# An Antibody Fv on a Helix-Turn-Helix Protein

The target is a helix-turn-helix protein from Paraburkholderia megapolitana, and the binder is an antibody Fv.

Target sequence: MSYQELISKALKGRSVNSVAKILGIPQPSLDRYVKGTQIPNYDVAFRMAEEAGVPPGEAFKMLADEAKRRKEEGQKPSFSRCSK

Starting antibody: VH: DVQLQESGPSLVKPSQTLSLTCSVTGDSITSSVWSWIRKFPGNRLEYMGFVINSDHARYNPSLKSRISITRDTSKNQYYLDLNSVTTEDTATYYCANFSGAYWGQGTLVTVSA VL: DIVLTQSPATLSVTPGNSVSLSCRASQSIRKFLHWYQQKSHESPRLLIKYATQLVSGIPSRFSGSGSGTDFTLSINSVETEDFGMYFCQQGIGSLSTFGGGTKLEIK

Folding the sequences together gives this model.
Amino acid sequence: MSYQELISKALKGRSVNSVAKILGIPQPSLDRYVKGTQIPNYDVAFRMAEEAGVPPGEAFKMLADEAKRRKEEGQKPSFSRCSK
Amino acid sequence: DVQLQESGPSLVKPSQTLSLTCSVTGDSITSSVWSWIRKFPGNRLEYMGFVINSDHARYNPSLKSRISITRDTSKNQYYLDLNSVTTEDTATYYCANFSGAYWGQGTLVTVSA
Amino acid sequence: DIVLTQSPATLSVTPGNSVSLSCRASQSIRKFLHWYQQKSHESPRLLIKYATQLVSGIPSRFSGSGSGTDFTLSINSVETEDFGMYFCQQGIGSLSTFGGGTKLEIK
């Protein structure tokens, strides 16, 4: 399951505003998670997993994998970025 | 590399609170979800619970009301408190990350008068 | 709560032979099942995650199969270092549970 699939399952076709209220987080924060410009912390991921009907372990694994991927991209030499 | 180490008393009297510390090195405690697991005499494993932060922990129903799992990010540690222990709480206690990739060495705690 | 039943409780095997260990869940856990080995005086060691995925550094003689409620850990050509306890763990619920374990011992 991908990060985007988790987000989609948590939203269930509802507005970002309504789901942000359900999750108990600010709407701008959820908007960033939906756009992928920021990943949620494990607390938010747990709440999203519950809302999505997704096992918490699956959500935690996706966040850990995504965080590691973003860290490795930020550590690449400038030459490597030219090859993207 | 990530390493976990349990610390705390090896002997606790009945009705007291068992308090253990897990020290995490090699990664920030905020980068994962952390668990306590125990092994009874006879090789039965019991998952005790996990903590995300001090407000978001989940506990084994058999231990609810007696168990608390908390963390301190400034010390990079998380904790087990088990209240009102009996001899049936005698076990080896392990800290581990949620995925089970990293475990502490385990600490034997005996509950005896 | 999700109960995991492991069988047999004890399995005696001559080194070089192959074995299979069973774990059955009381309800579907899809592929959210993990296998651990625990030798005397050691911490548990993760062998297989998500029913079938071999963990890095674990010998290829170990494999996992199954989904839903029935899962199997297979050890092809058991070596003397493989004797010990084996546990399954489910990770689908908000709280994980373990099976009762299978002791693998020398015949």

No binding was measured: every structure and every effect described here is the output of a structure prediction model. Residues are numbered sequentially along each chain.

## Heavy-chain F98L / light-chain F32I

Heavy-chain F98, in CDR-H3, packs against target G57 and F60. Light-chain F32, in CDR-L1, lies against target E58. Both mutations replace an aromatic ring with a smaller aliphatic side chain.

The F98L/F32I variant is expected to show much weaker binding than the baseline, which stays unchanged. The model no longer settles on a placement for the antibody, so neither new residue has a dependable contact. Loss of two aromatic surfaces at once is a likely reason, though the pair cannot be separated.

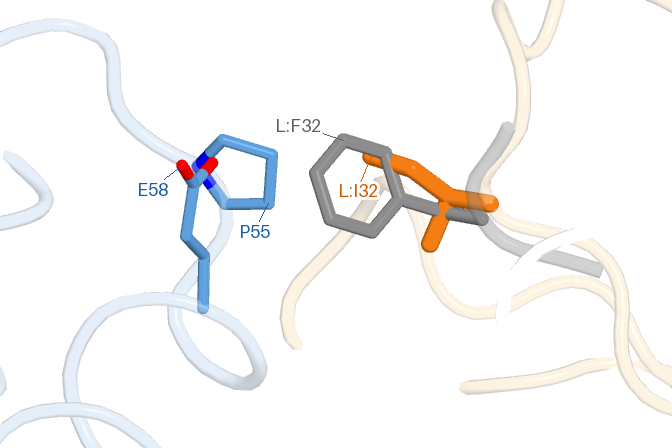
Light-chain F32I laid onto the earlier pose, near target P55 and E58; the old side chain is gray, the new one orange and the target's residues blue. The close-ups each come from a single predicted structure, whose polar contacts are dashed; the text goes by what most predictions agree on, which may be fewer bonds.

## Heavy-chain H56N / light-chain I92L

Heavy-chain H56, in CDR-H2, packs on target R47. Light-chain I92, in CDR-L3, packs on target P55. The first mutation exchanges an imidazole ring for a shorter amide; the second merely rearranges an aliphatic side chain.

Carrying H56N/I92L, the modelled complex appears more stable than the baseline, and this variant becomes the new baseline. N56 now hydrogen-bonds to target D43 and packs on F46, while L92 keeps P55 and adds a backbone-to-backbone hydrogen bond with G57. A polar amide plausibly suits the acidic D43, but the two mutations share the credit.

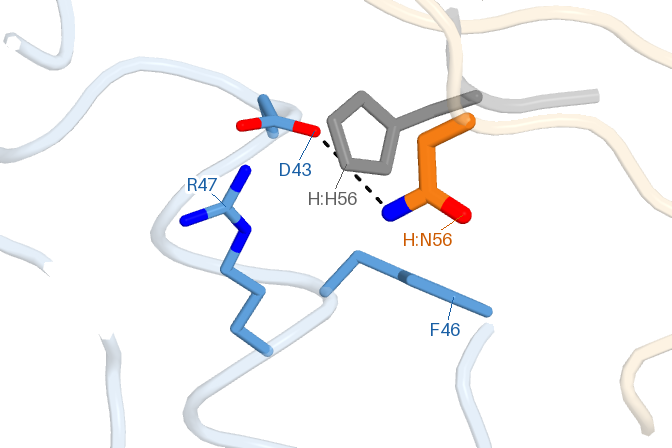
Heavy-chain H56N, with target D43, F46 and R47.

## Heavy-chain S31M / N53H / light-chain Y50E

Heavy-chain S31, in CDR-H1, touches target Y42 only lightly, and N53, in CDR-H2, has a similarly slight contact with D43. Light-chain Y50, in CDR-L2, packs on target K61. The variant brings in a long hydrophobic side chain, an imidazole and an acid.

After S31M/N53H/Y50E, the binder is predicted to show a large loss in affinity relative to the baseline, which is retained. No reliable interface remains in the model. Glutamate could in principle attract K61, so charge alone does not explain the result; the loss of tyrosine's ring may matter more.

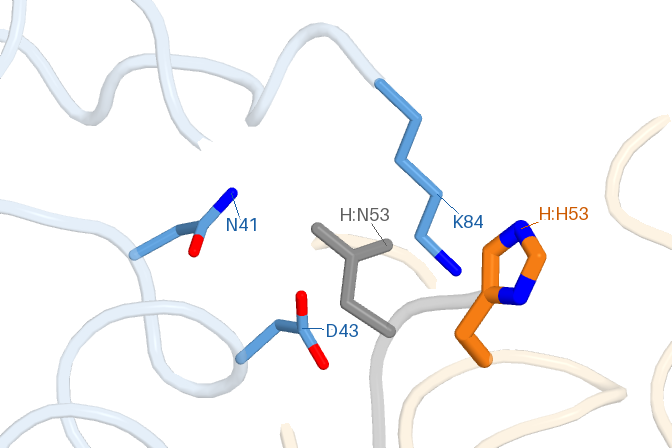
Heavy-chain N53H laid onto the earlier pose, with target N41, D43 and K84.

## Heavy-chain V33Y / F50I / light-chain R30N

Heavy-chain V33, in CDR-H1, packs on target Y42 and F60; F50, in CDR-H2, makes slight contact with F46. Light-chain R30, in CDR-L1, forms a salt bridge with target E58. The mutations enlarge the first side chain, remove a ring from the second and neutralize the third.

The V33Y/F50I/R30N variant is expected to show much weaker binding than the baseline, which carries on. The predicted placement becomes uncertain throughout. Asparagine has no positive charge to pair with E58, a probable contributor, although the other two changes may also count.

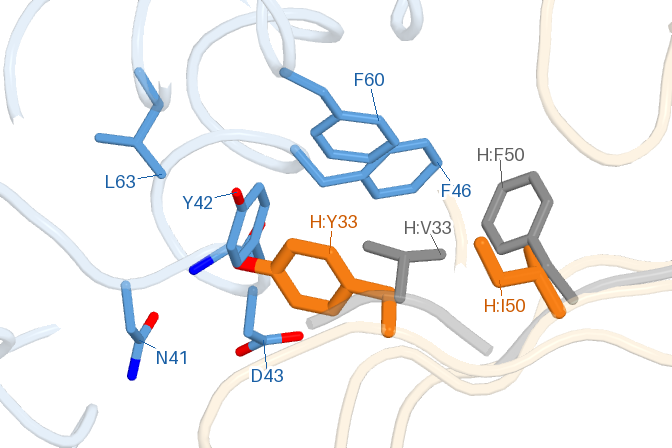
Heavy-chain V33Y and F50I laid onto the earlier pose, with target N41, Y42, D43, F46, F60 and L63.

## Heavy-chain V33S / light-chain Y50G / S94Y

Heavy-chain V33 again starts out packed on target Y42 and F60, and light-chain Y50 on K61. Light-chain S94, in CDR-L3, rests on target P56. Here valine becomes small and polar, tyrosine loses its whole side chain, and serine becomes a bulky aromatic.

Carrying V33S/Y50G/S94Y, the modelled complex appears far less stable than the baseline, which is kept. None of the three positions retains a trustworthy contact. The first two mutations strip away surface that packs on the target, a likely cost that S94Y evidently does not offset.

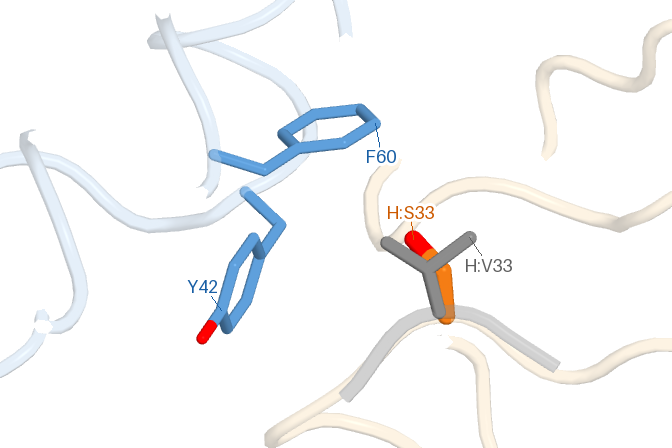
Heavy-chain V33S laid onto the earlier pose, with target Y42 and F60.

## Heavy-chain R58W / light-chain L92F / G93M

Heavy-chain R58, in CDR-H2, packs on target F46 and forms a salt bridge with E50. In CDR-L3, light-chain L92 packs on P55 and shares a backbone hydrogen bond with G57, while G93 lightly meets P56 and G57. All three mutations introduce large, mostly hydrophobic side chains.

After R58W/L92F/G93M, the binder is predicted to show a large loss in affinity relative to the baseline, which remains in place. The interface is no longer modelled with confidence. Tryptophan cannot replace arginine's charge opposite E50, one plausible cause among the three.

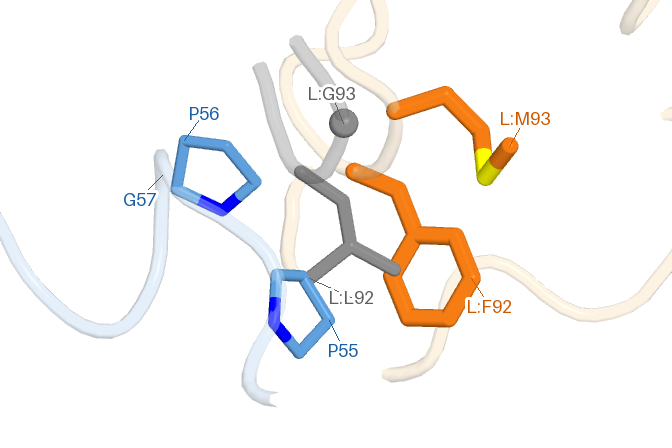
Light-chain L92F and G93M laid onto the earlier pose, with target P55, P56 and G57.

## Heavy-chain S32M / V33R

These neighbors both sit in CDR-H1. Heavy-chain S32 lightly touches target Y42, and V33 packs on Y42 and F60. Methionine adds length and hydrophobicity at the first position; arginine adds length and positive charge at the second.

The S32M/V33R variant is expected to show much weaker binding than the baseline, which does not change. The model offers no dependable docking for it. Arginine is probably a poor substitute for valine beside two aromatic residues, but S32M may share the blame.

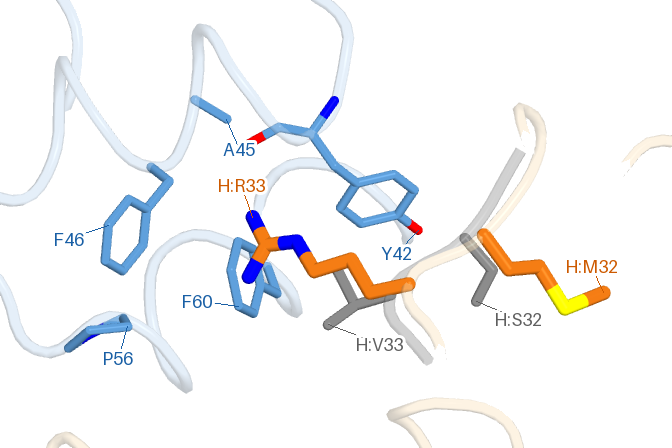
Heavy-chain V33R and S32M laid onto the earlier pose, with target Y42, A45, F46, P56 and F60.

## Heavy-chain S32M / N53Y / light-chain Y50E

Heavy-chain S32 and N53 have only slight contacts, with target Y42 and D43 respectively. Light-chain Y50 packs on K61. The mutations place larger side chains at both heavy-chain positions and an acid at the light-chain one.

Carrying S32M/N53Y/Y50E, the modelled complex appears far less stable than the baseline, which is carried forward as it was. All three contacts become unresolved. Added bulk at the two lightly touching positions may be hard to fit, while Y50E again gives up an aromatic ring; their shares cannot be told apart.

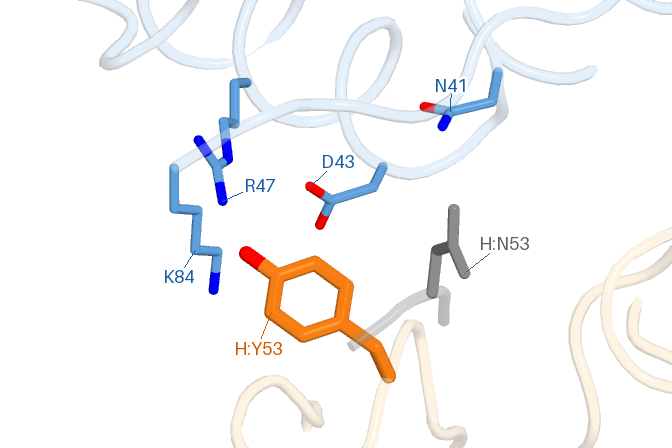
Heavy-chain N53Y laid onto the earlier pose, with target N41, D43, R47 and K84.

## Heavy-chain N56G / F98G / light-chain L92V

Heavy-chain N56 hydrogen-bonds to target D43 and packs on F46, and F98 packs on F60. Light-chain L92 covers P55 and keeps its backbone hydrogen bond with G57. Two mutations delete side chains; the third trims one.

After N56G/F98G/L92V, the binder is predicted to show a large loss in affinity relative to the baseline, which stands. No firm set of contacts survives. Glycine offers neither the amide of N56 nor the ring of F98, so lost side-chain contact is a reasonable explanation for the combined effect.

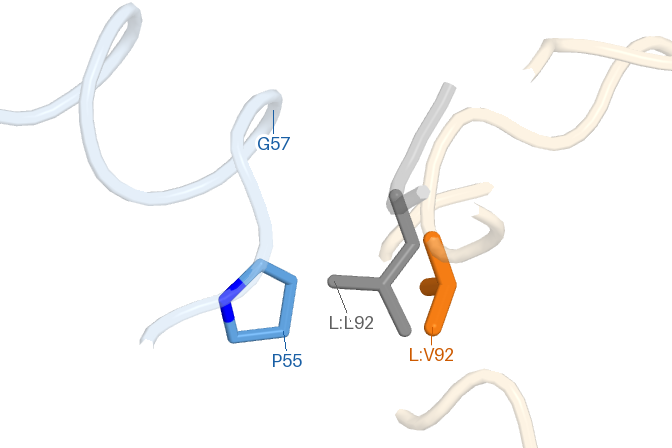
Light-chain L92V laid onto the earlier pose, with target P55 and G57.

## Heavy-chain T30V / V33I / light-chain L92E

Heavy-chain T30, in CDR-H1, lightly touches target R81, while V33 packs on Y42 and F60. Light-chain L92 packs on P55 and pairs with G57 through its backbone. Two mutations are conservative in size; L92E introduces a negative charge.

The T30V/V33I/L92E variant is expected to show weaker binding than the baseline, which is unchanged. The antibody shifts in the model. I33 retains both aromatic contacts, and V30 now brushes Y42, but E92 keeps only a slight contact with P55 and loses the G57 hydrogen bond. Heavy-chain I52 also loses F60, and light-chain F32 loses K61. A charged side chain likely suits proline less well than leucine does.

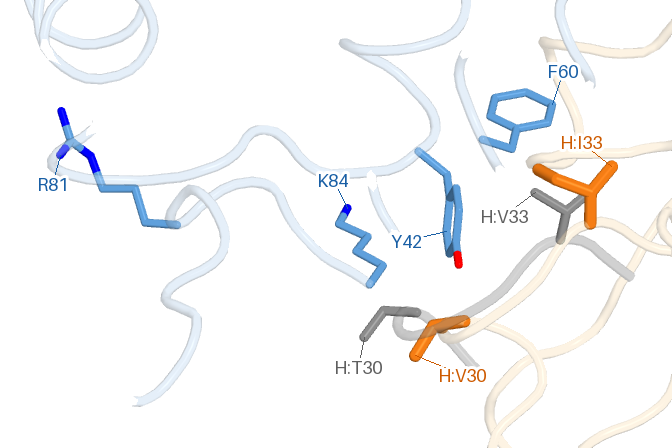
Heavy-chain V33I and T30V, with target Y42, F60, R81 and K84.

## Heavy-chain N56R / light-chain Y50F / G91R

Heavy-chain N56 bonds with target D43 and packs on F46. Light-chain Y50 packs on K61, and G91, in CDR-L3, lightly touches G57. The variant adds two arginines and removes tyrosine's hydroxyl.

Carrying N56R/Y50F/G91R, the modelled complex appears far less stable than the baseline, which persists. The contacts can no longer be assigned with confidence. An arginine where glycine had no side chain adds both bulk and charge, a possible source of trouble, but the mutations are not tested separately.

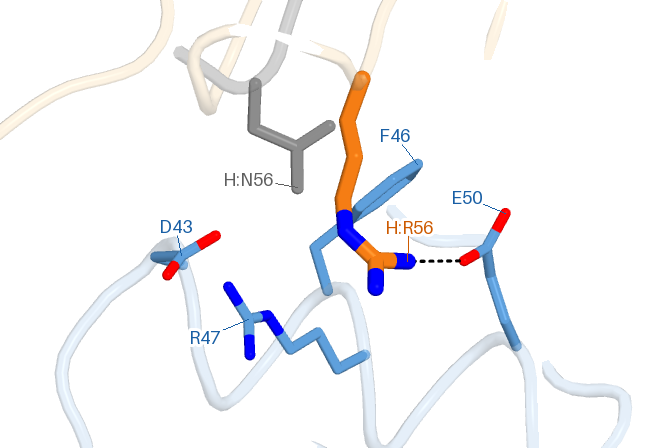
Heavy-chain N56R, with target D43, F46, R47 and E50.

## Heavy-chain V33I / light-chain Y50D

Heavy-chain V33 packs on target Y42 and F60, and light-chain Y50 on K61. Isoleucine adds a little aliphatic bulk; aspartate replaces a large ring with a short acid.

After V33I/Y50D, the binder is predicted to show a large loss in affinity relative to the baseline, which is again retained. Neither contact is reliably modelled. Since I33 kept its contacts in the T30V/V33I/L92E variant, suspicion falls more on Y50D and its missing ring, without proving the point.

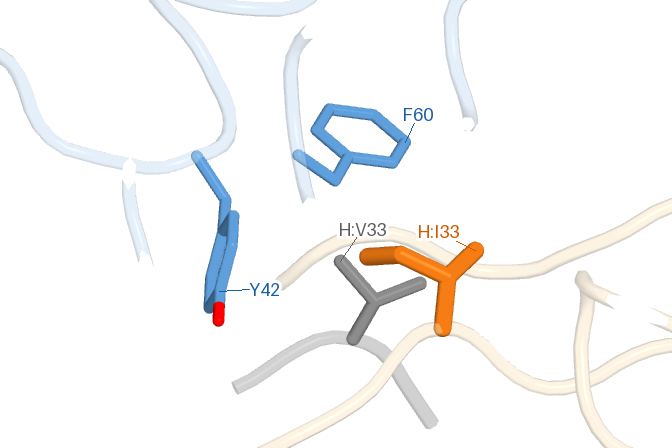
Heavy-chain V33I, with target Y42 and F60.

## Heavy-chain N53G / S99F / light-chain T52S

Heavy-chain N53 touches target D43 lightly. Heavy-chain S99, in CDR-H3, and light-chain T52, in CDR-L2, have no steady target contact. The mutations remove one side chain, add an aromatic ring and trim a methyl group.

The N53G/S99F/T52S variant is expected to show much stronger binding than the baseline, and it takes over that role. F99 now packs on target Y42, F60 and A64, whereas G53 keeps its slight touch and S52 remains out of contact. The new hydrophobic surface of F99 is the likeliest source of the gain.

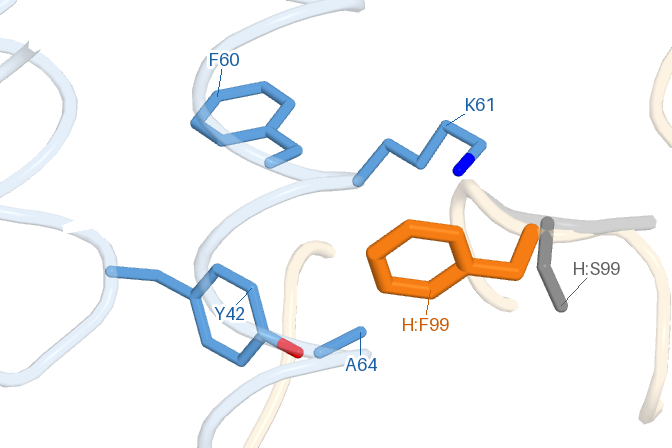
Heavy-chain S99F, with target Y42, F60, K61 and A64.

## Heavy-chain F99S / light-chain S52T

Heavy-chain F99 packs on target Y42, F60 and A64; light-chain S52 has no steady contact. This variant restores the earlier residues at both positions while leaving heavy-chain G53 in place.

Carrying F99S/S52T, the modelled complex appears less stable than the baseline, which is kept. S99 loses all three contacts, and T52 gains none. With light-chain position 52 silent in either form, the comparison supports F99 as a favorable aromatic contact.

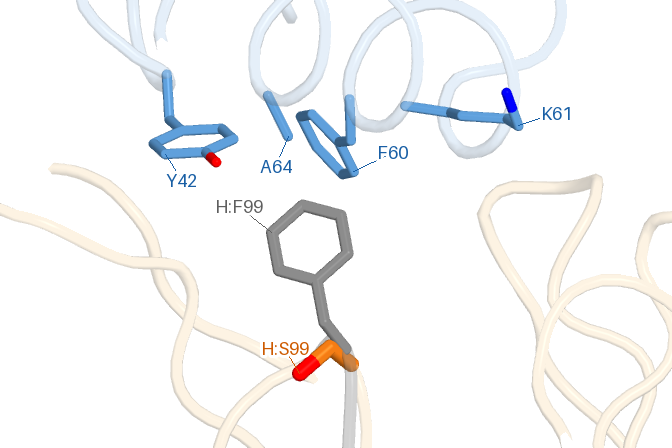
Heavy-chain F99S, with target Y42, F60, K61 and A64.

## Heavy-chain S32N / F50L / light-chain I29V

Heavy-chain S32 lightly touches target Y42, while F50 packs on F46 and F60. Light-chain I29, in CDR-L1, has no steady contact. The mutations enlarge a polar side chain, replace a ring with an aliphatic group and shorten another aliphatic.

After S32N/F50L/I29V, the binder is predicted to show a gain in affinity over the baseline, and it becomes the new baseline. N32 keeps its light touch, L50 loses steady contact, and V29 remains apart from the target. Light-chain S94 now packs on P56. That small gain does not clearly explain the improvement, given what F50 gives up.

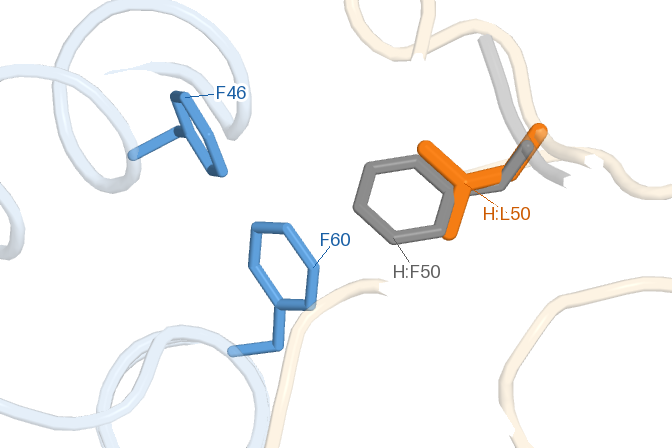
Heavy-chain F50L, with target F46 and F60.

## Heavy-chain N32F / F98L

Heavy-chain N32 lightly touches target Y42, and F98 packs on G57 and F60. One mutation adds an aromatic ring in CDR-H1; the other removes one from CDR-H3.

The N32F/F98L variant is expected to show much weaker binding than the baseline, which remains as it was. F32 still only grazes Y42, and L98 keeps F60 but loses G57. Heavy-chain V33 and I52 also lose F60, although light-chain S94 gains F46. Leucine's lack of an aromatic ring probably contributes, with N32F an unresolved partner.

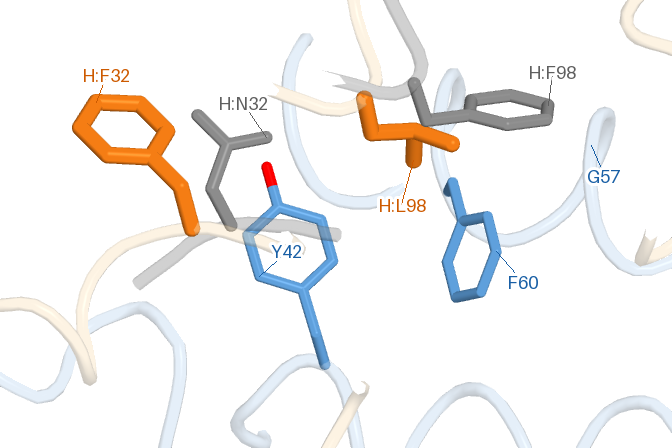
Heavy-chain F98L and N32F, with target Y42, G57 and F60.

## The final design

The best design is the S32N/F50L/I29V variant, with a large predicted improvement over the starting antibody.

Final antibody: VH: DVQLQESGPSLVKPSQTLSLTCSVTGDSITSNVWSWIRKFPGNRLEYMGLVIGSDNARYNPSLKSRISITRDTSKNQYYLDLNSVTTEDTATYYCANFFGAYWGQGTLVTVSA VL: DIVLTQSPATLSVTPGNSVSLSCRASQSVRKFLHWYQQKSHESPRLLIKYASQLVSGIPSRFSGSGSGTDFTLSINSVETEDFGMYFCQQGLGSLSTFGGGTKLEIK

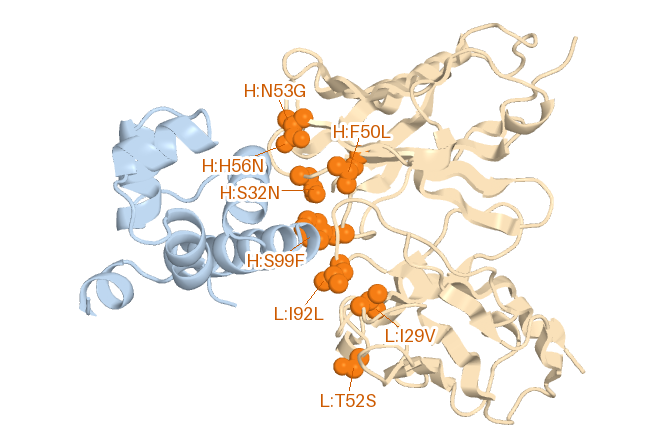
The whole final complex, with the target pale blue, the binder pale orange and the side chains that differ from the start shown as orange spheres.

## What this target wants from a binder

The predictions favor a hydrophobic heavy-chain center against target Y42, F46 and F60. Heavy-chain V33, I52, F98 and F99 carry much of it. Position 33 favors a compact aliphatic: isoleucine can keep the contacts but brings no demonstrated gain, and serine, tyrosine and arginine appear only in losing combinations. Position 98 favors phenylalanine over leucine or glycine, though its partners always changed too. Position 99 gives the clearest case for an aromatic. Heavy-chain position 50 accepts leucine even without steady contact, so a lost contact is not always a lost design.

Around this center, polarity and charge matter. Heavy-chain N56 suits D43, R58 pairs with E50, and light-chain R30 pairs with E58. Removing these groups coincides with large predicted losses, but never in isolation.

On the light chain, F32 lies against G57, E58 and K61, Y50 covers K61, L92 packs on P55, and S94 meets P56. The predictions favor keeping an aromatic at 32, tyrosine at 50 and leucine at 92. Replacing Y50 with an acid, glycine or even phenylalanine accompanies a large predicted loss each time, always alongside other mutations. It is prudent to avoid an acid at 92, and to be wary of bulk at heavy-chain 53 and light-chain 91 and 93, where the evidence is suggestive rather than separate.